# Nanobody substitutions against a Clostridium GntR family regulator

The target was a GntR family transcriptional regulator from Clostridium.

Target sequence: MLRVDPRSSTPIYKQIEFRIKELILKGALKSGEKLPSVREMAVLLTINPNTISKAYGNLEREGIIETLRGKGTFITANYKGSVDEKKMEYIREVLKTIILEASYSGIDKEEFINIVKQIFSEIRSEKV

Starting nanobody (numbered sequentially along the chain): EVQLVESGGGLVQAGGSLRLSCVASGINIRDNIMAWYRQPPGNERDWVATINGDRILYADSVKGRFTVSRDNAKNTLYLQMNSLEPEDTATYYCWDVTNYIWGQGTLVTVSS

Backbone model:
Amino acid sequence: MLRVDPRSSTPIYKQIEFRIKELILKGALKSGEKLPSVREMAVLLTINPNTISKAYGNLEREGIIETLRGKGTFITANYKGSVDEKKMEYIREVLKTIILEASYSGIDKEEFINIVKQIFSEIRSEKV
Amino acid sequence: EVQLVESGGGLVQAGGSLRLSCVASGINIRDNIMAWYRQPPGNERDWVATINGDRILYADSVKGRFTVSRDNAKNTLYLQMNSLEPEDTATYYCWDVTNYIWGQGTLVTVSS
Repeated sequence: MLRVDPRSSTPIYKQIEFRIKELILKGALKSGEKLPSVREMAVLLTINPNTISKAYGNLEREGIIETLRGKGTFITANYKGSVDEKKMEYIREVLKTIILEASYSGIDKEEFINIVKQIFSEIRSEKV
Repeated sequence: EVQLVESGGGLVQAGGSLRLSCVASGINIRDNIMAWYRQPPGNERDWVATINGDRILYADSVKGRFTVSRDNAKNTLYLQMNSLEPEDTATYYCWDVTNYIWGQGTLVTVSS
């Protein structure tokens, strides 16, 4: 969902990045599809254009979107998420931190795995 | 499932009026950012207007002639188009920006 919460501790530009990635994962945004321009998205979401520009810039650096001069901004054609060694290591370190916090809070392995399964379902259950 | 169905398009003479409707199912349009876009023949889709809560914004080309409204009880978004000009000829699309769902479009042809 392209929805932002100004009261969240997460900066608005990061929320926009996350929502676009979520839409791609759900198939609502497809490879090669054109995104609204920075100005159009700023109007649509009622958000400062600089915030949209920052989010788009970050997504472009990650290879998720690309801007074609004179044509607009597009979901990277034939994008298939790939995991390099650095990204896998980052994912593992973040996950270790979460598991440690869960363990100290009394969440055991089976309960944690069920939470993970539930989160995957939540991402996919918003299918349209 | 989420669906948006536009209607109300047709042929109208310059200076005339039309009202487009977009009936939504599977969502509450009150809760979502909704937009009208149009695609003139042989051209890209252009933004027309956006409604986000109580805030409504219009493209300069339609400001003062077009009005967006909604009926939450009927889950319907409207575009009232007055003082139509031949350059308003286009297929008009309703877009649920929040869910990223487009309607099928309704053709408006304005003759001189």

All structures and effects on binding described here were computed from predicted models of the interface, and none was measured.

Trial 1. Arg55Tyr replaced a long, charged side chain in the nanobody's CDR2 with an aromatic one. The starting sequence, which was the first working design, had no reliable placement on the target, so Arg55 had no known partners. The substitution was predicted to impair binding and was dropped. The variant could not be placed reliably either, leaving no contacts to explain the decline.

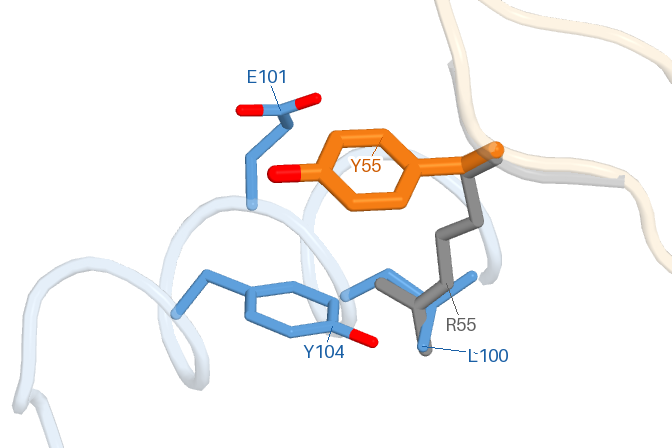
Arg55Tyr near target Leu100, Glu101 and Tyr104, with the old binder laid onto the new pose and, as in all close-ups, the old side chain gray, the new one orange and target residues blue. Dashes in these pictures mark polar contacts in a single prediction; the description keeps to bonds found in a majority of the models.

Trial 2. Asn52Gly removed the side chain from another CDR2 residue whose partners were undefined. Computed binding went down, and Asn52 stayed. The pose remained uncertain. Glycine has no amide for hydrogen bonding and makes a loop more flexible, and either change might have been responsible.

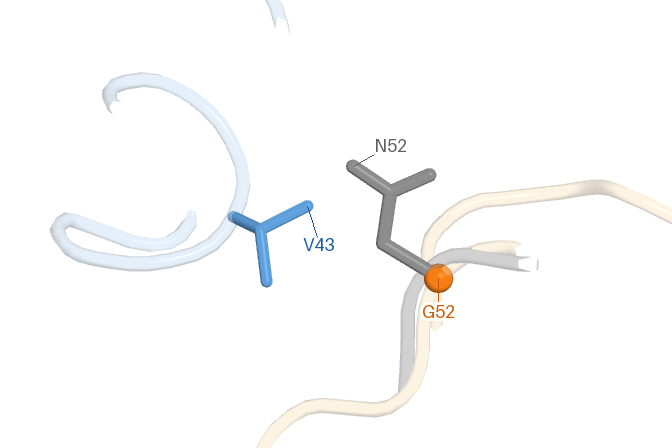
Asn52Gly near target Val43, with the old binder laid onto the new pose.

Trial 3. Arg55Phe put a purely hydrophobic ring in place of the CDR2 arginine, which still had no assigned contacts. This variant ranked worse than the working design and was discarded. No dependable pose emerged. Since tyrosine and phenylalanine both fared poorly, the position may have needed arginine's flexibility or charge more than an aromatic surface.

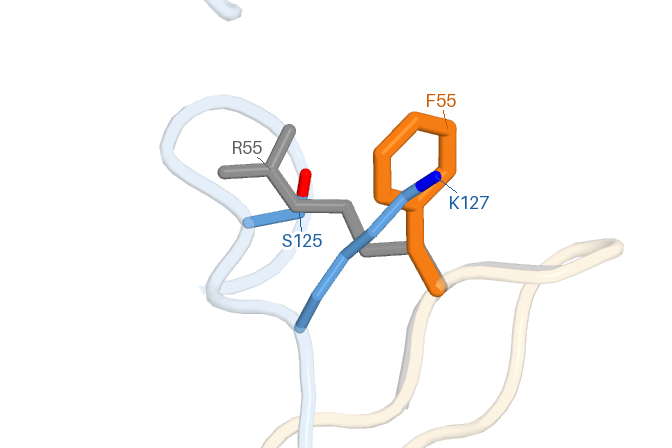
Arg55Phe near target Ser125 and Lys127, with the old binder laid onto the new pose.

Trial 4. Thr98Asn exchanged one small polar residue for another in CDR3, where the threonine had no established contacts. Computed binding was essentially unchanged, so Thr98 was retained. The model did, however, place Asn98 against target Met1, with two hydrogen bonds to the main chain of target Leu2, one from its own backbone and one from its side chain. A small polar residue thus appeared able to sit beside the target's N-terminus, although these contacts brought no net gain.

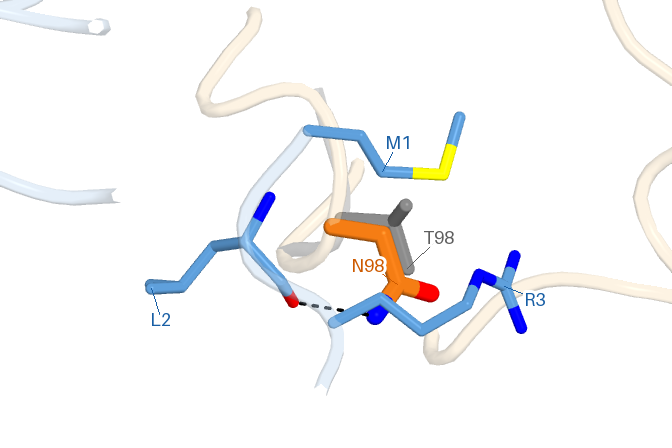
Thr98Asn with target Met1, Leu2 and Arg3.

Trial 5. Tyr100Lys swapped a CDR3 aromatic ring, as yet without defined partners, for a flexible, positively charged chain. The change was computed to be unfavorable and was not kept. With the variant's position on the target unresolved, the result could only suggest that losing the ring or adding the charge was costly.

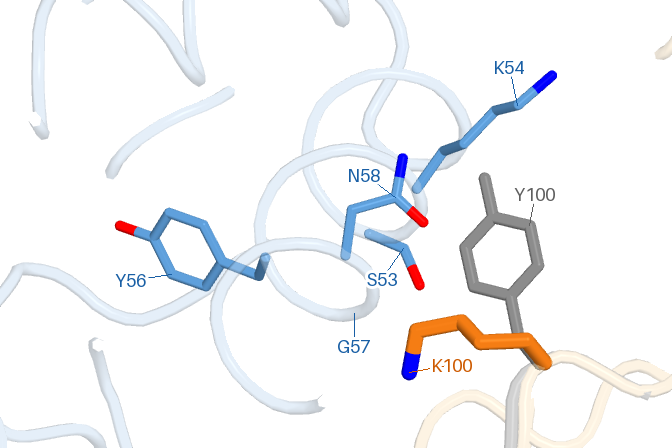
Tyr100Lys near target Ser53, Lys54, Tyr56, Gly57 and Asn58, with the old binder laid onto the new pose.

Trial 6. Thr98Leu made the CDR3 threonine, which had no assigned contacts in the working design, larger and fully hydrophobic. Leucine was predicted to impair binding, and the working design stayed as it was. Unlike the asparagine variant, this one had no trustworthy pose. The contrast hinted that position 98 suited a polar side chain better than a bulky nonpolar one.

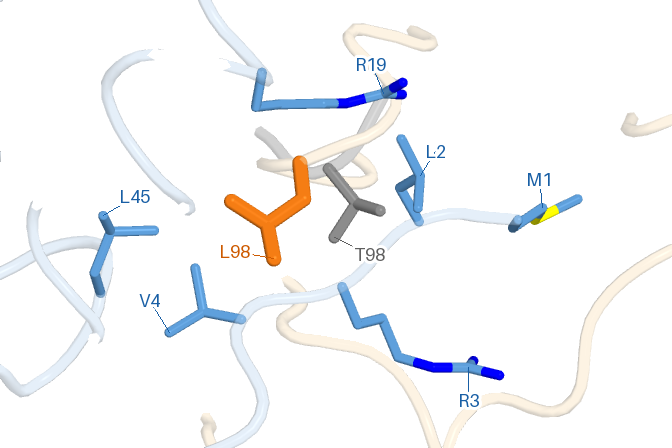
Thr98Leu near target Met1, Leu2, Arg3, Val4, Arg19 and Leu45.

Trial 7. Ala35Asp introduced a negative charge at the end of CDR1, replacing an alanine with no known target partner. It ranked worse and was set aside. There was again no reliable pose to interpret. This position usually lies on a nanobody's beta sheet among neighboring side chains, where a carboxylate may have been hard to accommodate.

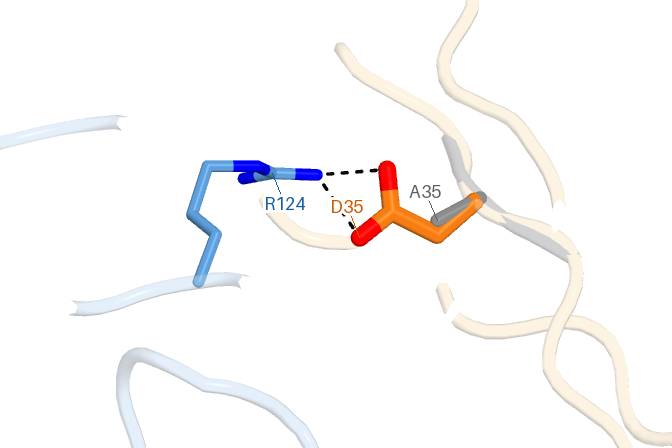
Ala35Asp near target Arg124, with the old binder laid onto the new pose.

Trial 8. Tyr100Arg placed a guanidinium group at the CDR3 position held by tyrosine, whose contacts remained undefined. Computed binding fell, so Tyr100 was kept. The variant did not settle convincingly on any site. Arginine can stack in ways that lysine cannot, but the decline with both suggested that a positive chain was a poor substitute for this ring.

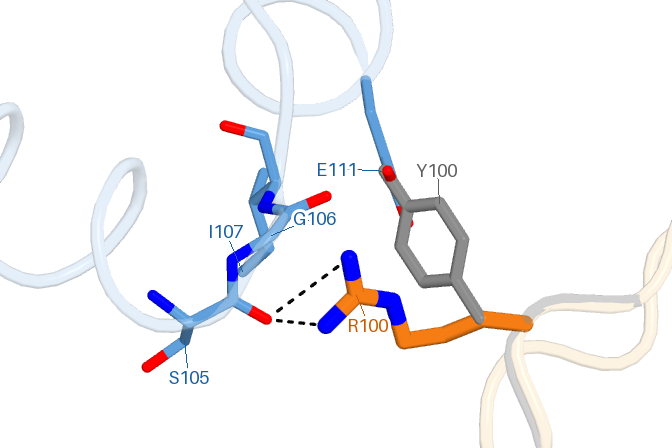
Tyr100Arg near target Ser105, Gly106, Ile107 and Glu111, with the old binder laid onto the new pose.

Trial 9. Asn99Asp turned a CDR3 amide with no established contacts into an acid of nearly the same shape. The variant ranked about level with the working design and was not adopted. In its model, Asp99 only grazed target Met1 and Leu23. Neither residue offers a charged side chain to pair with, which may be why the new charge gained nothing.

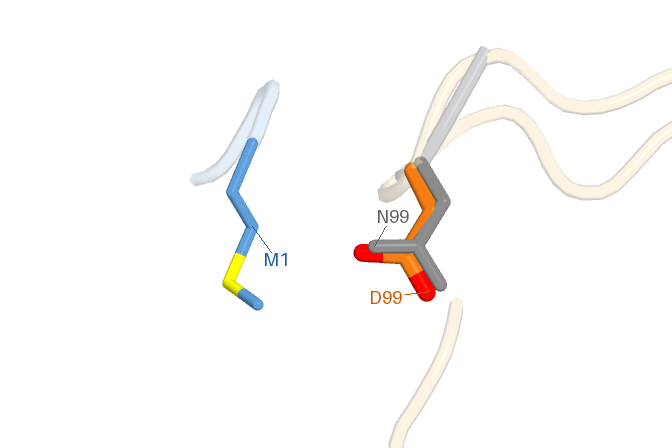
Asn99Asp with target Met1.

Trial 10. Thr50Ser removed a single methyl group at the start of CDR2, where no contacts could be assigned to the threonine. It was predicted to improve binding, and the variant became the working design. The nanobody now had a defined pose, in which Ser50 lightly brushed Val43 and Leu44 on a target helix. Such faint contacts did not explain the gain by themselves. The smaller side chain may have let the surrounding surface settle more comfortably against that helix.

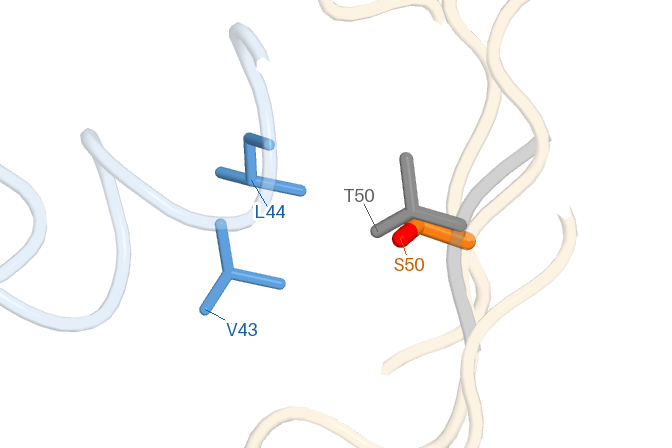
Thr50Ser with target Val43 and Leu44.

Trial 11. Tyr100Arg was tried again, this time with Ser50 present. In the working design, the CDR3 tyrosine lay against target Leu2, Leu23 and Leu29. Computed binding dropped sharply, and the substitution was rejected. The variant also lost the defined pose. Three leucines make a hydrophobic patch that suits an aromatic ring but offers nothing to offset the burial of a charge, which was the likely cause and was consistent with the earlier lysine and arginine results.

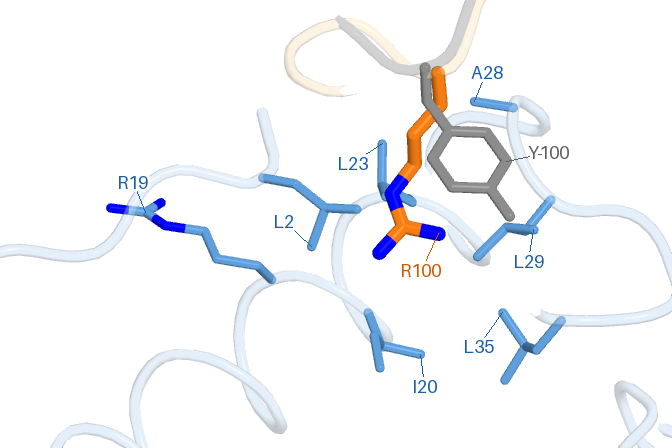
Tyr100Arg near target Leu2, Arg19, Ile20, Leu23, Ala28, Leu29 and Leu35, with the variant laid onto the earlier design's pose.

Trial 12. Leu57His altered a CDR2 residue that made only glancing contact with target Val43. The variant ranked better and was carried forward, giving a working design of Thr50Ser + Leu57His. His57 rested more fully against Val43, and the nanobody's framework residue Trp47 gained a contact with target Glu40. The flat imidazole ring probably covered the valine better than the branched leucine had, while being polar enough to tolerate solvent on its other side.

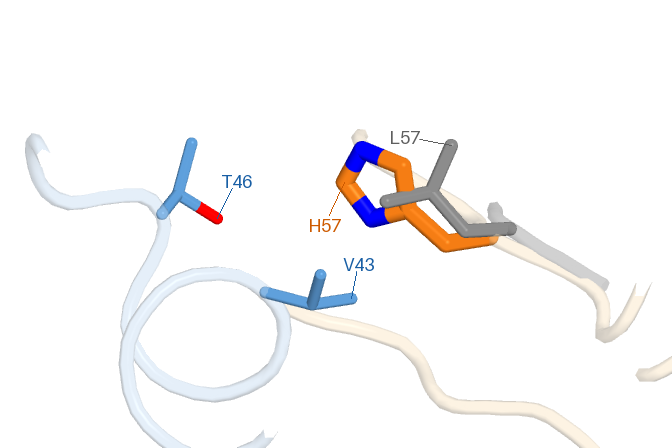
Leu57His with target Val43 and Thr46.

Trial 13. Asp31Glu lengthened an acidic CDR1 side chain by one carbon. Asp31 had been hydrogen bonded to target Arg3 through its own backbone. The effect on computed binding was neutral, and Asp31 remained. Glu31 made the same backbone bond, while the contact between nanobody Trp47 and target Glu40 disappeared. A bond made by the main chain depends little on side-chain length, which probably accounted for the tolerance.

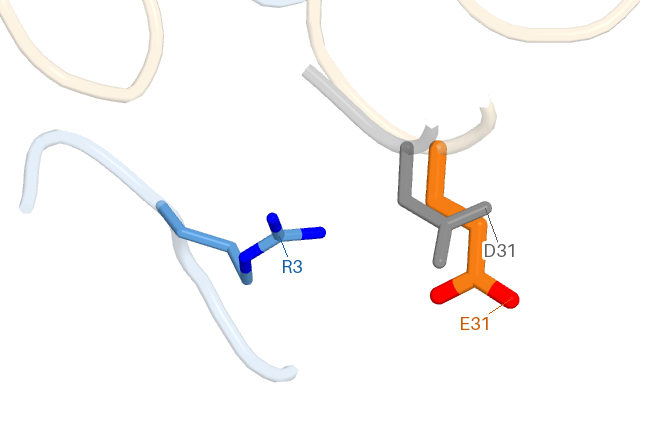
Asp31Glu with target Arg3.

Trial 14. Thr98Tyr put a large ring into CDR3 where the threonine had rested on target Met1 and formed a backbone-to-backbone hydrogen bond with target Leu2. This was computed to be strongly unfavorable and was not kept. Tyr98 lay instead against target Arg3 and Arg19, with its backbone hydrogen bonded to Arg19. Nanobody Asn99 also bonded to Arg19, and nanobody Tyr100 to the backbone of target Lys34. Meanwhile, nanobody Asn32 lost its hydrogen bond to target Arg3, and Tyr100 no longer touched target Leu2. The ring was probably too bulky to fit beside the target's N-terminus, and the new bonds did not make up for disturbing the original arrangement.

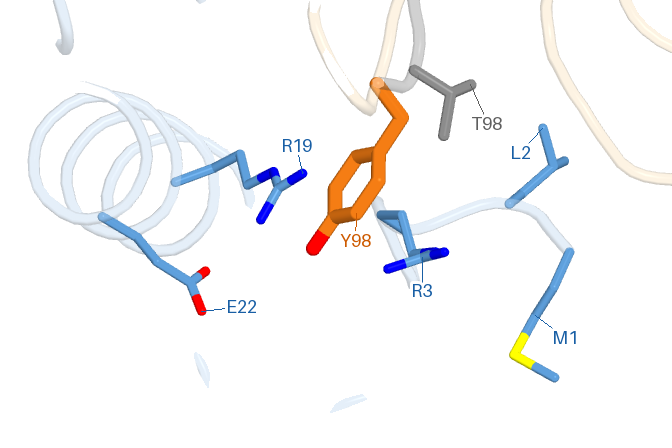
Thr98Tyr with target Met1, Leu2, Arg3, Arg19 and Glu22.

Trial 15. Ile101Phe enlarged a hydrophobic CDR3 residue that had no consistent contact with the target. Predicted binding hardly moved, and Ile101 was left in place. Phe101 found no lasting partner either. The position seemed to lie outside the interface, where extra hydrophobic surface had nothing to cover.

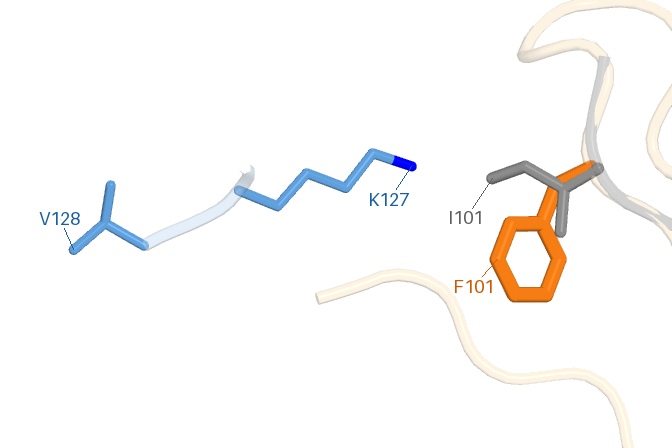
Ile101Phe near target Lys127 and Val128.

Trial 16. Tyr100Trp enlarged the CDR3 ring that sat on target Leu2, Leu23 and Leu29. Computed binding went up, and the working design became Thr50Ser + Leu57His + Tyr100Trp. Trp100 kept all three leucine contacts, extended to target Ala28, Leu35, Pro36 and Met41, and formed a hydrogen bond with target Glu33. The larger indole probably filled a hydrophobic pocket that tyrosine had only partly occupied, with its ring NH serving as a donor to the glutamate. The contact between nanobody Trp47 and target Glu40 was lost, which, together with trial 13, suggested that it was dispensable.

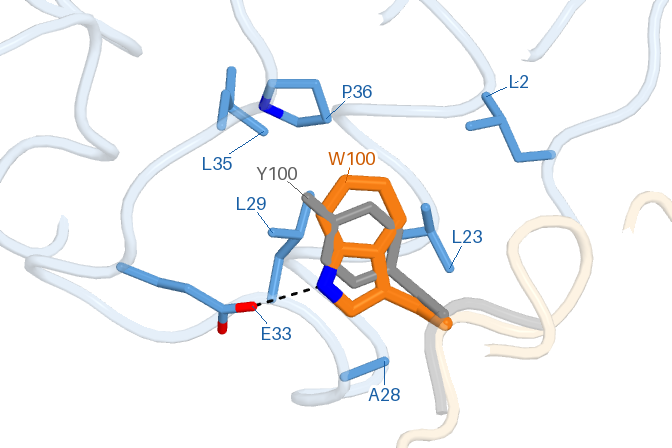
Tyr100Trp with target Leu2, Leu23, Ala28, Leu29, Glu33, Leu35 and Pro36.

Trial 17. Thr98Ser trimmed a methyl group from the CDR3 residue that touched target Met1 and paired with the backbone of target Leu2. The two designs ranked about the same, so threonine was retained. Ser98 preserved both interactions. Taken with the asparagine, leucine and tyrosine variants, this suggested that the position needed a compact polar residue that left the main chains free to pair.

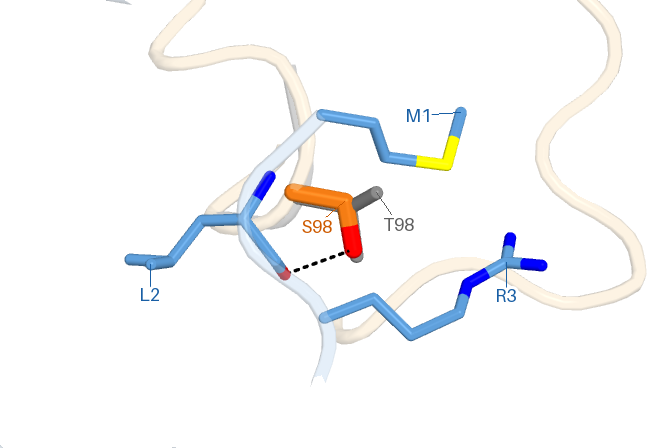
Thr98Ser with target Met1, Leu2 and Arg3.

Trial 18. Ser50Thr restored the original CDR2 residue in place of the serine that skimmed target Val43 and Leu44. The reversal was predicted to impair binding, and Ser50 stayed. Thr50 pressed more firmly on Leu44, and nanobody Tyr37 gained both packing and a hydrogen bond with target Glu40, so the contacts did not explain the decline. Serine had nevertheless outranked threonine in two backgrounds, possibly because the extra methyl group shifted how the nanobody sat on the helix.

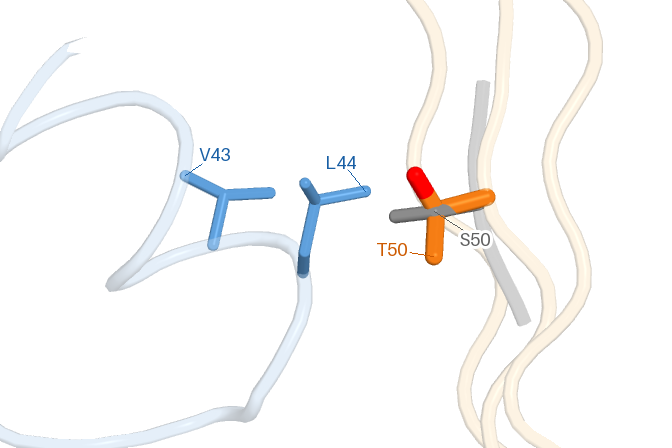
Ser50Thr with target Val43 and Leu44.

Trial 19. Asp31Asn removed the charge from the CDR1 residue whose backbone bonded to target Arg3. Computed binding showed no appreciable change, and the substitution was not taken up. Asn31 maintained the backbone bond. As aspartate, glutamate and asparagine all behaved alike, a negative charge here appeared to matter little despite the nearby arginine.

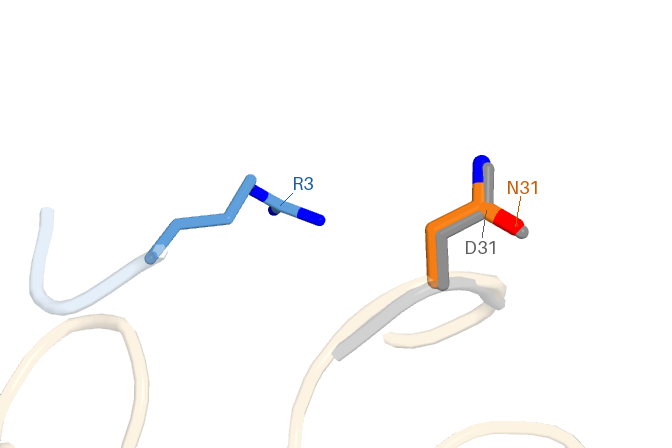
Asp31Asn with target Arg3.

The best design overall was Thr50Ser + Leu57His + Tyr100Trp. It ranked far better than the starting nanobody, and its interface was predicted with moderate confidence.

Final sequence: EVQLVESGGGLVQAGGSLRLSCVASGINIRDNIMAWYRQPPGNERDWVASINGDRIHYADSVKGRFTVSRDNAKNTLYLQMNSLEPEDTATYYCWDVTNWIWGQGTLVTVSS

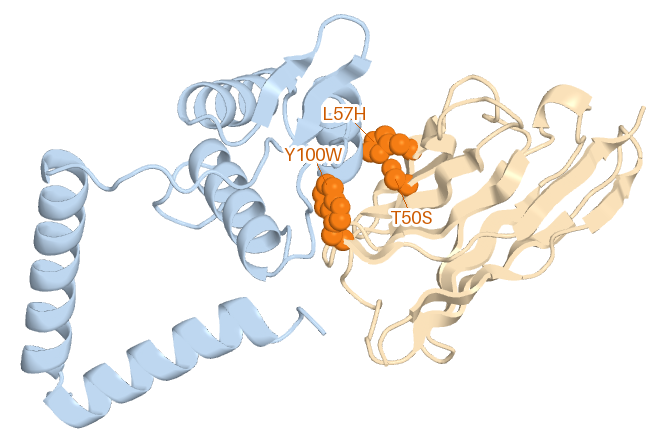
The whole final complex, with the target pale blue, the binder pale orange and the side chains that differ from the start shown as orange spheres.

Against this target, the predictions favored a large aromatic residue at nanobody position 100, filling the hydrophobic pocket formed by target Leu2, Leu23, Ala28, Leu29, Leu35, Pro36 and Met41. Tryptophan was the best residue tried and also hydrogen bonded to target Glu33. Nearby, they favored a small polar residue at position 98, whose backbone could pair with target Leu2. Nanobody Asn32 and the backbone of residue 31 bonded to target Arg3, with some freedom in the side chain at 31.

Along target Val43 to Thr46, the predictions favored serine over threonine at position 50, histidine over leucine at 57, and keeping Asn52 and Arg55. In the final model, Asn52 hydrogen bonded to target Thr46 and the backbone of Leu45, while Arg55 lay against Thr46. Several nanobody residues that were never varied completed the interface: Trp47 covered target Val43, Trp95 and Val97 met Leu44, Trp95 also touched Pro36, and Ile33 rested on Leu45. Framework Glu44 added a salt bridge to target Lys34.

The changes to avoid, according to the predictions, were a positive charge at nanobody position 100 and a bulky side chain at 98. Aromatic rings at 55, glycine at 52 and aspartate at 35 were also disfavored, although these were tested only before the design had a reliable pose.